The target is the head decoration protein: MANVFGTGLEVLHNLDYDAISITVDASTAGTVTENGRKILKAGTILKGVDGSIFNDRDQLATQTTGASGDVDGILLSDIDLTDGNATAALVYRGTVRADRLPAGNAPANVQTKLKHIQFVNGI

The starting nanobody, numbered sequentially along its chain, was: EVQLVESGGGLVQPGGSLTLSCAASGFTSIPSFMAWYRQAPGKKRELVAGIFRSGLADYMDSVKGRFTISRDNAKNSVYLQMNSLRAEDTAVYYCAAEYIRGGEVEKYWGQGTLVTVSS

A model of the two together, with the target as the first chain:
């Protein structure tokens, strides 16, 4: 049994999801330092810097709590932002393990805005 | 039993400042998310500012640059510094906290504190 699969998928309950390619703004808040590298962790809640990514897919993505009004999806896998912006997968439909997210939860306002994601806990 | 108690509301003139405070007690873990909401008469309750356990925060567009949310995880308290207040900021302000207990998301509300911005 290979231990490599599922690292970026620990935030997903199963493999039934949809995602799009987006570029994450290296200046986003919410990064952590791991082994001297600037990392944005899988399960980070994302929006576009200038509104919804789905209205302008060329804009950069950044972390949100949902207070700014837009919420577009969940970061699928850890990404390294040390050397600048990075391409990533934004999950916009699927089943997400809310208790596995870096924030420790998906706030109620976020869950309301991500209408195509089912959030589960403890499974 | 978890309780959230807001304070700091009051009457202030346009352009003035207030600091709202919210103390959480009776919890067994640090809330993952804390927030300030407000509700003006005849309007829906709206999320004003949110802050994660990590300190990451953001704001509704109309208060960005004027309001600052912060939290003290050791005291399980959340604060809202409100500067450059406008009449449109008049509302009852509510503190909210969310945490996971037994695998379920639990959300708690304070009773609210009234902010009135009037000349």

All structures and outcomes here are predictions from a structural model, plausible but never measured.

The first trial put tyrosine in place of Ala57 and lysine in place of Asp58, both in the binder's CDR2. Ala57 only grazed the target's Thr65, whereas Asp58 hydrogen-bonded to target residues Thr64, Thr65 and Ser68 and to the backbone of Thr65 and Ala67. The variant was predicted to bind much more weakly, and no reliable complex emerged. A carboxylate can accept hydrogen bonds from hydroxyls and backbone amides while lysine cannot, which probably mattered, although the two changes were not separated.

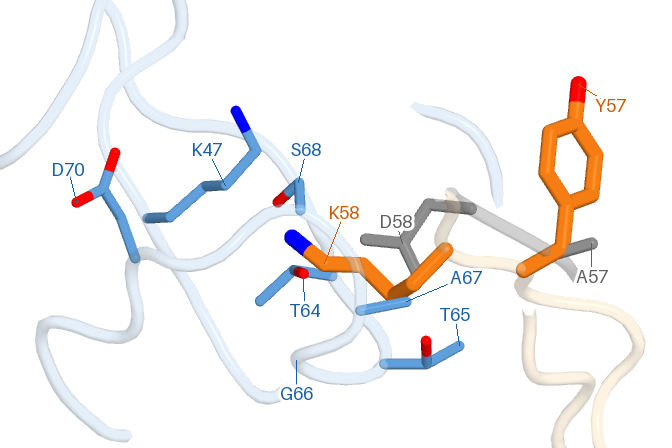
Tyrosine and lysine (orange) in place of Ala57 and Asp58 (gray), laid onto the parent's pose beside target residues (blue) including Thr64, Thr65, Ala67 and Ser68. Each close-up shows one of several predicted models, with close polar atoms joined by dashes; the text follows the consensus of the predictions, so the two can differ.

The second trial put leucine in place of Phe52, a CDR2 residue that lay against the target's Thr65, Ala103 and Pro107. This was predicted to weaken binding. The variant could not be placed with confidence; in this setting, leucine may have filled the space less well than the ring.

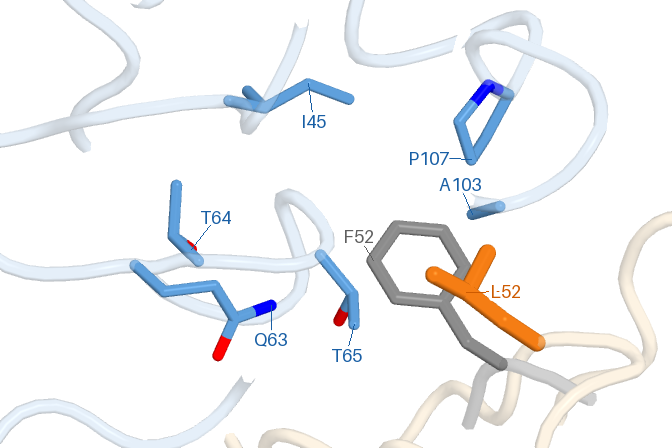
Leucine in place of Phe52, near target Thr65, Ala103 and Pro107.

Next came arginine in place of Phe33 in CDR1, with tryptophan in place of Tyr59 in CDR2. Phe33 rested on the target's Pro107, and Tyr59 brushed its Ala67 and Ser68. The result was a much poorer predicted binder with no dependable pose. Aromatic rings stack well on proline, so losing Phe33 was a plausible cause, though either change could have contributed.

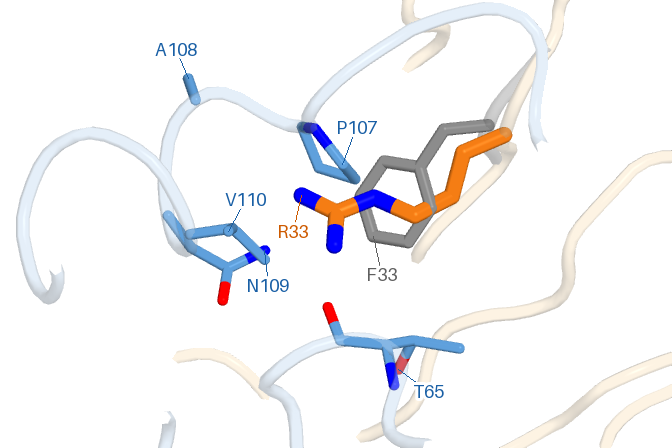
Arginine in place of Phe33, laid onto the parent's pose near target Thr65 and Pro107.

The fourth trial put leucine in place of Ile100, a CDR3 residue touching the target's Asn105. This variant was predicted to bind more tightly and became the parent sequence. Leu100 met the target's Asp99 and Asn121 instead. Moving the side-chain branch away from the backbone may have let the loop settle differently.

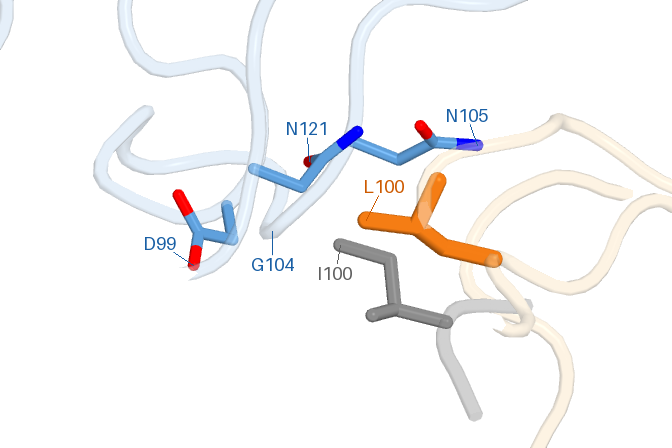
Leucine in place of Ile100, with target Asp99, Asn105 and Asn121.

On this background, the fifth trial again put leucine in place of Phe52, which still contacted target Thr65, Ala103 and Pro107. The change was predicted to weaken binding greatly. No trustworthy pose was found, so a looser fit of the smaller side chain remained a conjecture.

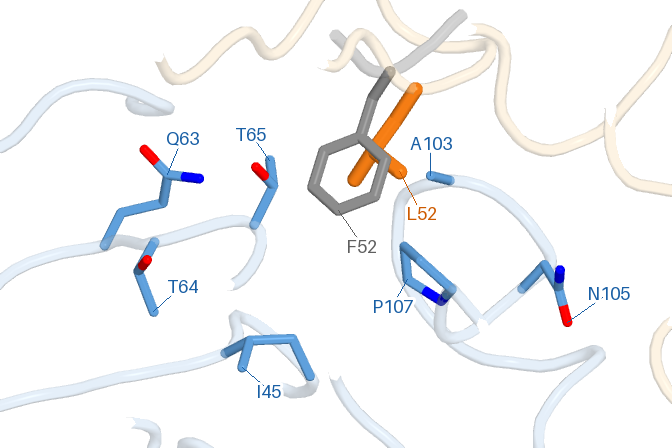
Leucine in place of Phe52, beside target Thr65, Ala103, Asn105 and Pro107.

The sixth trial combined methionine in place of Ser32, in CDR1, with glutamine in place of Phe52. Ser32 hydrogen-bonded to the target's Asn105, and Phe52 kept its earlier partners. The pair was predicted to bind much more weakly and gave no convincing complex. Losing the serine hydroxyl, putting a polar amide against a largely nonpolar patch, or both could have been responsible.

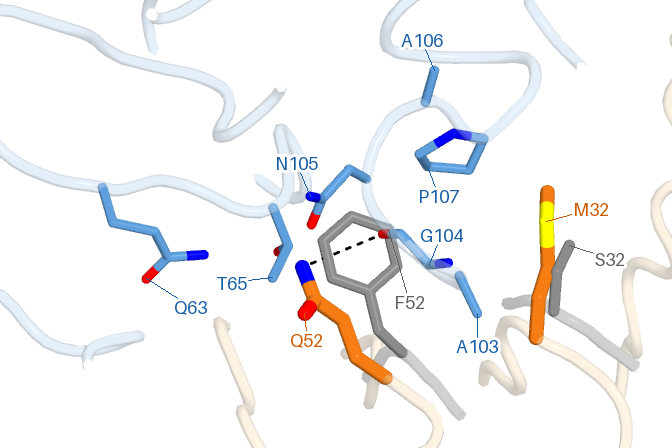
Methionine in place of Ser32 and glutamine in place of Phe52, near target Thr65, Ala103, Asn105 and Pro107.

The seventh trial put leucine in place of Phe52 and proline in place of Leu100. Phe52 lay against target Thr65, Ala103 and Pro107, and Leu100 against target Asp99 and Asn121. This was a much better predicted binder, and both changes entered the parent sequence.

Leu52 kept the ring's partners, while Pro100 rested on the target's Asn105. The binder's Asp58 gained hydrogen bonds to the target backbone at Ala67 and Ser68, although binder Ser32 and Gly103 lost theirs to target Asn105 and Asn121, respectively. Only the proline distinguished this variant from the fifth trial's, and it perhaps stiffened CDR3 in a shape that seated the whole interface better. Proline was never tried alongside Phe52, so any benefit from Leu52 itself remained unknown.

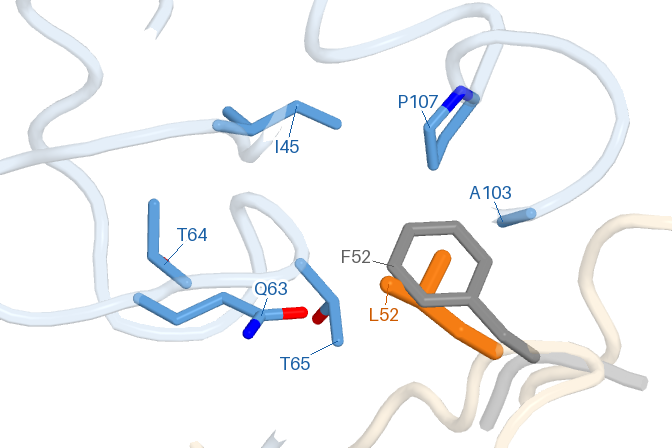
Leucine in place of Phe52, among target Thr65, Ala103 and Pro107.

The eighth trial put arginine in place of Tyr99, a CDR3 residue with no lasting contact with the target. The variant was predicted to bind far more weakly. Arg99 made no steady contact either, but the binder's Phe33 lost target Thr65, and its Asp58 lost the hydrogen bonds to target Ser68. The tyrosine may have supported the binding loops indirectly.

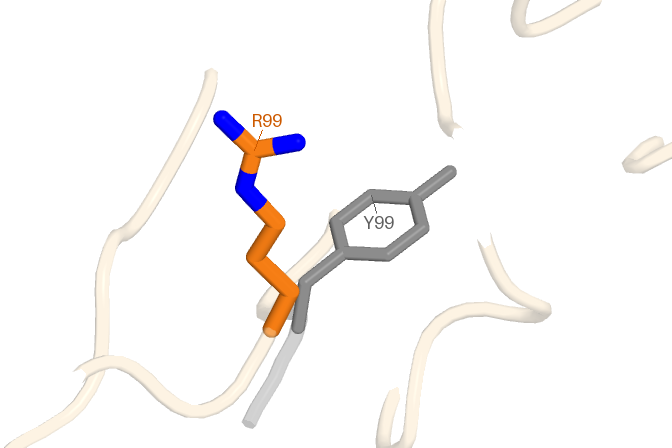
Arginine in place of Tyr99, with no target residue near enough to be drawn.

The ninth trial paired asparagine in place of Arg53, in CDR2, with glycine in place of Glu104, in CDR3. Arg53 skimmed the target's Ala103 and Gly104, and the backbone of Glu104 hydrogen-bonded to target Asn105. Together the changes were predicted to weaken binding sharply. The new glycine kept that bond and Asn53 added one to the backbone of target Ala103, but binder Phe33 lost target Thr65 and binder Asp58 lost the backbone of target Ser68. A more flexible CDR3 was one possible cause, though neither change was tested alone.

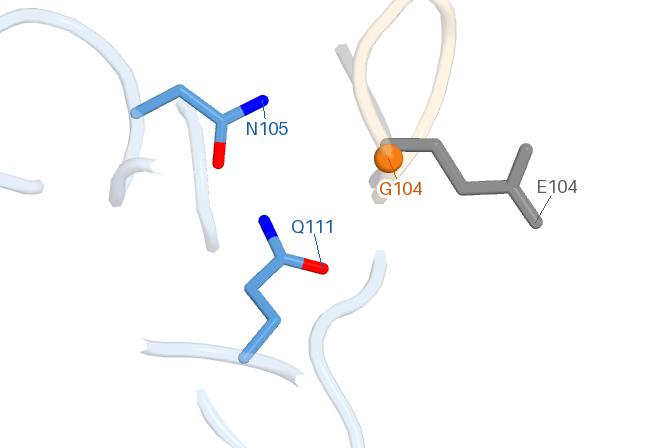
Glycine in place of Glu104, with target Asn105 and Gln111.

The tenth trial put glycine in place of Leu56, a CDR2 residue leaning on the target's Ala29 and Gln63. This variant was predicted to bind much more tightly and became the parent sequence. Gly56 made only glancing contact with target Gly30, Gln63 and Thr65, yet other binder residues gained: Ser32 met target Asn105, Ser54 met target Pro102, and Arg53 hydrogen-bonded to the backbone of target Ala103. Removing bulk, or freeing the backbone to turn, probably let CDR2 sit closer.

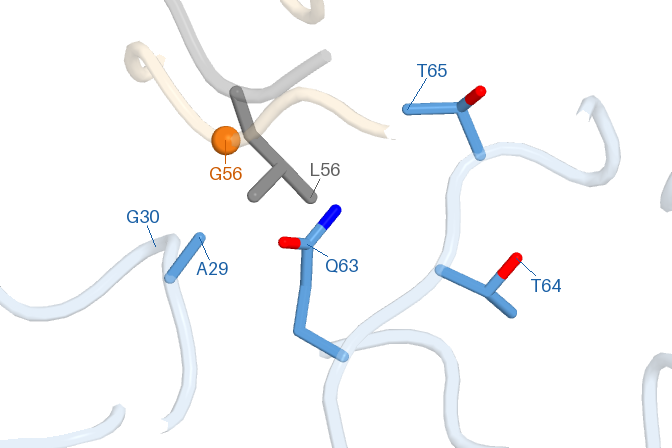
Glycine in place of Leu56, near target Ala29, Gly30 and Gln63.

The eleventh trial put tryptophan in place of Tyr59, which lightly touched target Ala67 and Ser68. Predicted binding was essentially unchanged, and the parent sequence was kept. Trp59 made the same faint contacts, though binder Ser32 lost target Asn105. This tolerance pointed to Arg33 as the likelier problem in the third trial, albeit on a different background.

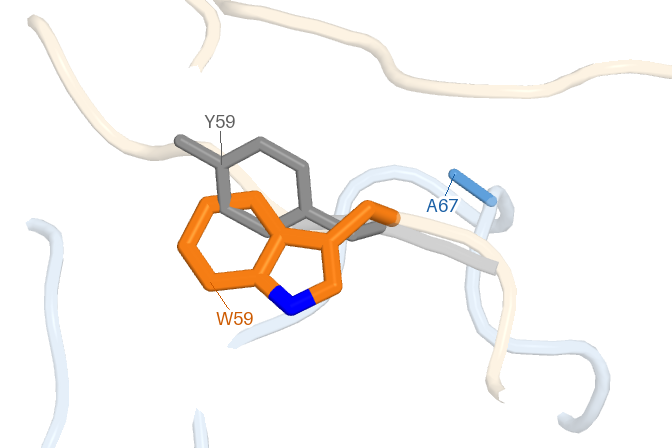
Tryptophan in place of Tyr59, beside target Ala67.

Then came arginine in place of Ser32, which sat against the target's Asn105. This gave a far poorer predicted binder. Arg32 still touched Asn105, and binder Gly103 gained a backbone hydrogen bond to target Asn121, but binder Leu52 and Arg53 both lost their hold on target Ala103. The long side chain may have wedged that target loop away from CDR2.

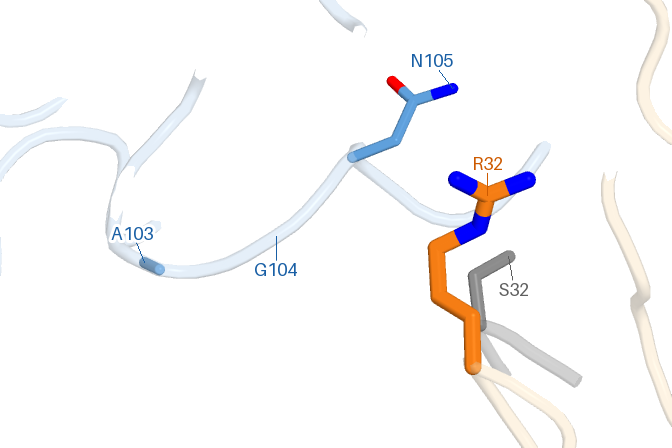
Arginine in place of Ser32, with target Ala103, Gly104 and Asn105.

The thirteenth trial put threonine in place of Ile51, a CDR2 residue just within reach of target Thr65. The variant was predicted to bind about as tightly as the parent sequence and was not carried forward. Thr51 kept the marginal contact, while binder Ser32 lost target Asn105. Threonine branches like isoleucine, which may have been enough here.

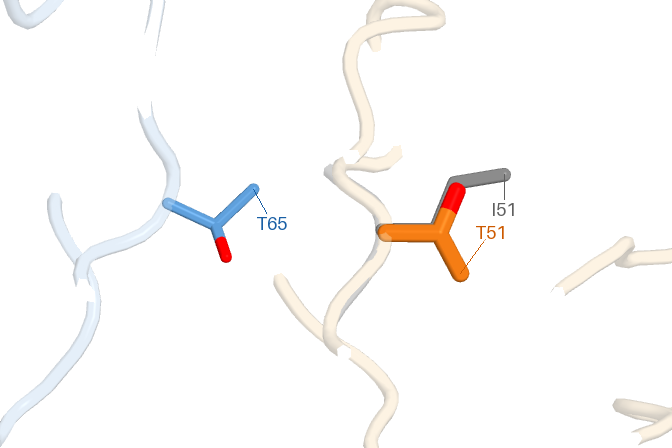
Threonine in place of Ile51, beside target Thr65.

The fourteenth trial put glutamine in place of Gly56, which grazed target Gly30, Gln63 and Thr65. The change was predicted to weaken binding greatly. Gln56 pressed against the target's Gly30 and Gln63 and hydrogen-bonded to its Thr44 and Gly30 backbone, while the backbone of binder Ala57 bonded to Gln63. However, binder Ser32, Phe33 and Ser54 lost contact with target Asn105, Thr65 and Ala103, respectively. The local gains apparently came at the expense of the wider fit.

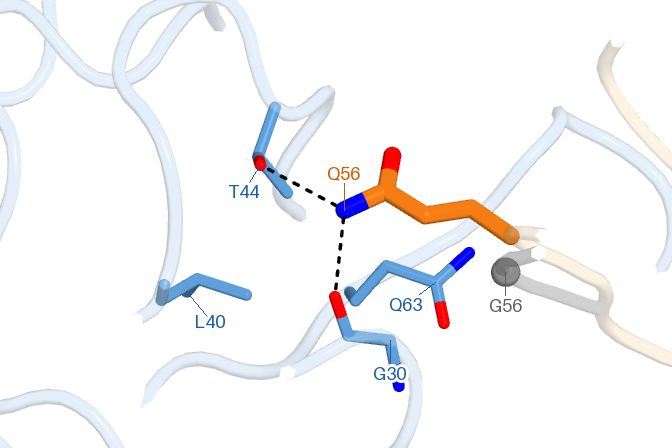
Glutamine in place of Gly56, with target Gly30, Thr44 and Gln63.

The fifteenth trial put phenylalanine in place of Asp58, the center of the hydrogen bonds to target Thr64, Thr65, Ala67 and Ser68. The variant was predicted to bind much more weakly. It adopted a different pose, with Phe58 against the target's Phe54, presumably because a nonpolar ring could not sustain the polar network.

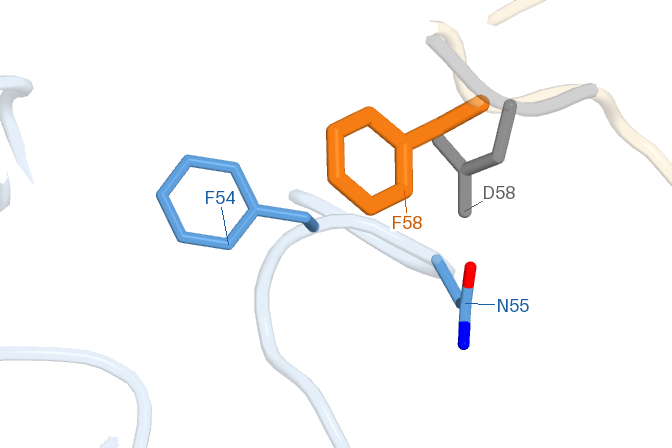
Phenylalanine in place of Asp58, with the parent laid onto the new pose near target Phe54 and Asn55.

The sixteenth trial put lysine in place of Gly56, again at the edge of target Gly30, Gln63 and Thr65. This was a much poorer predicted binder, without a reliable pose. As with leucine and glutamine, a long side chain here probably obstructed close approach.

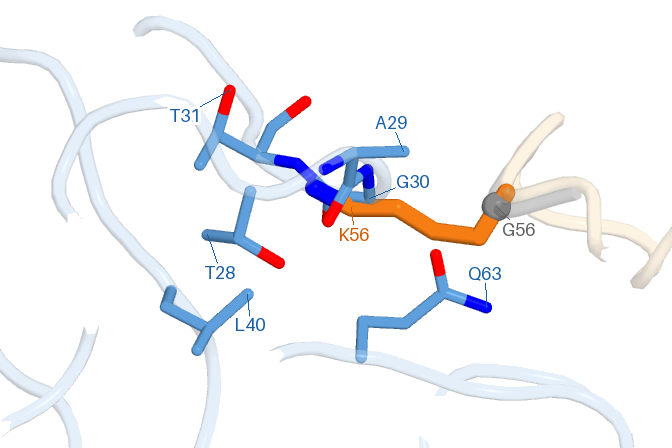
Lysine in place of Gly56, laid onto the parent's pose near target Ala29, Gly30 and Gln63.

The best design overall was that of the tenth trial, with leucine in place of Phe52, glycine in place of Leu56 and proline in place of Ile100. It had a confidently modelled interface and was predicted to bind far more tightly than the starting nanobody.

Its sequence was: EVQLVESGGGLVQPGGSLTLSCAASGFTSIPSFMAWYRQAPGKKRELVAGILRSGGADYMDSVKGRFTISRDNAKNSVYLQMNSLRAEDTAVYYCAAEYPRGGEVEKYWGQGTLVTVSS

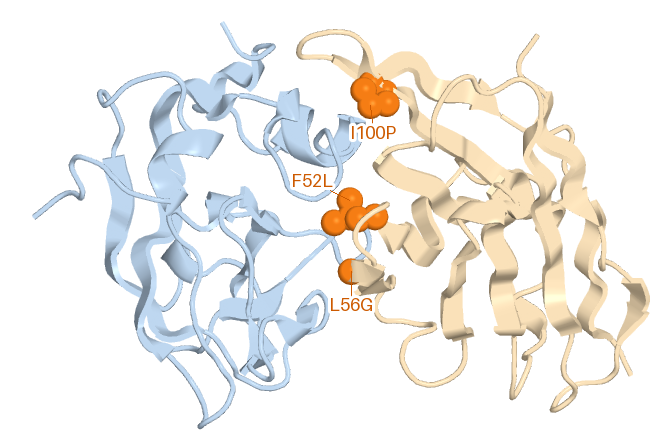
The whole final complex, with the target pale blue, the binder pale orange and the side chains that differ from the start as orange spheres.

For this target, the predictions favored aspartate at binder position 58, hydrogen-bonding to the target loop from Thr64 to Ser68. Around the target's Pro107 they favored nonpolar binder residues: phenylalanine at 33, and at 52 either phenylalanine or, when accompanied by Pro100, leucine. The stretch from target Pro102 to Ala108 was also held by the binder's Arg53, Ser54 and CDR3, with proline at 100 and a small serine at 32 meeting target Asn105. Glycine was preferred at binder position 56 and tyrosine at 99, despite little or no direct contact, while 51 and 59 tolerated similarly shaped replacements. The predictions argued against long side chains at 32 or 56, arginine at 99 and probably at 33, and the loss of the carboxylate at 58.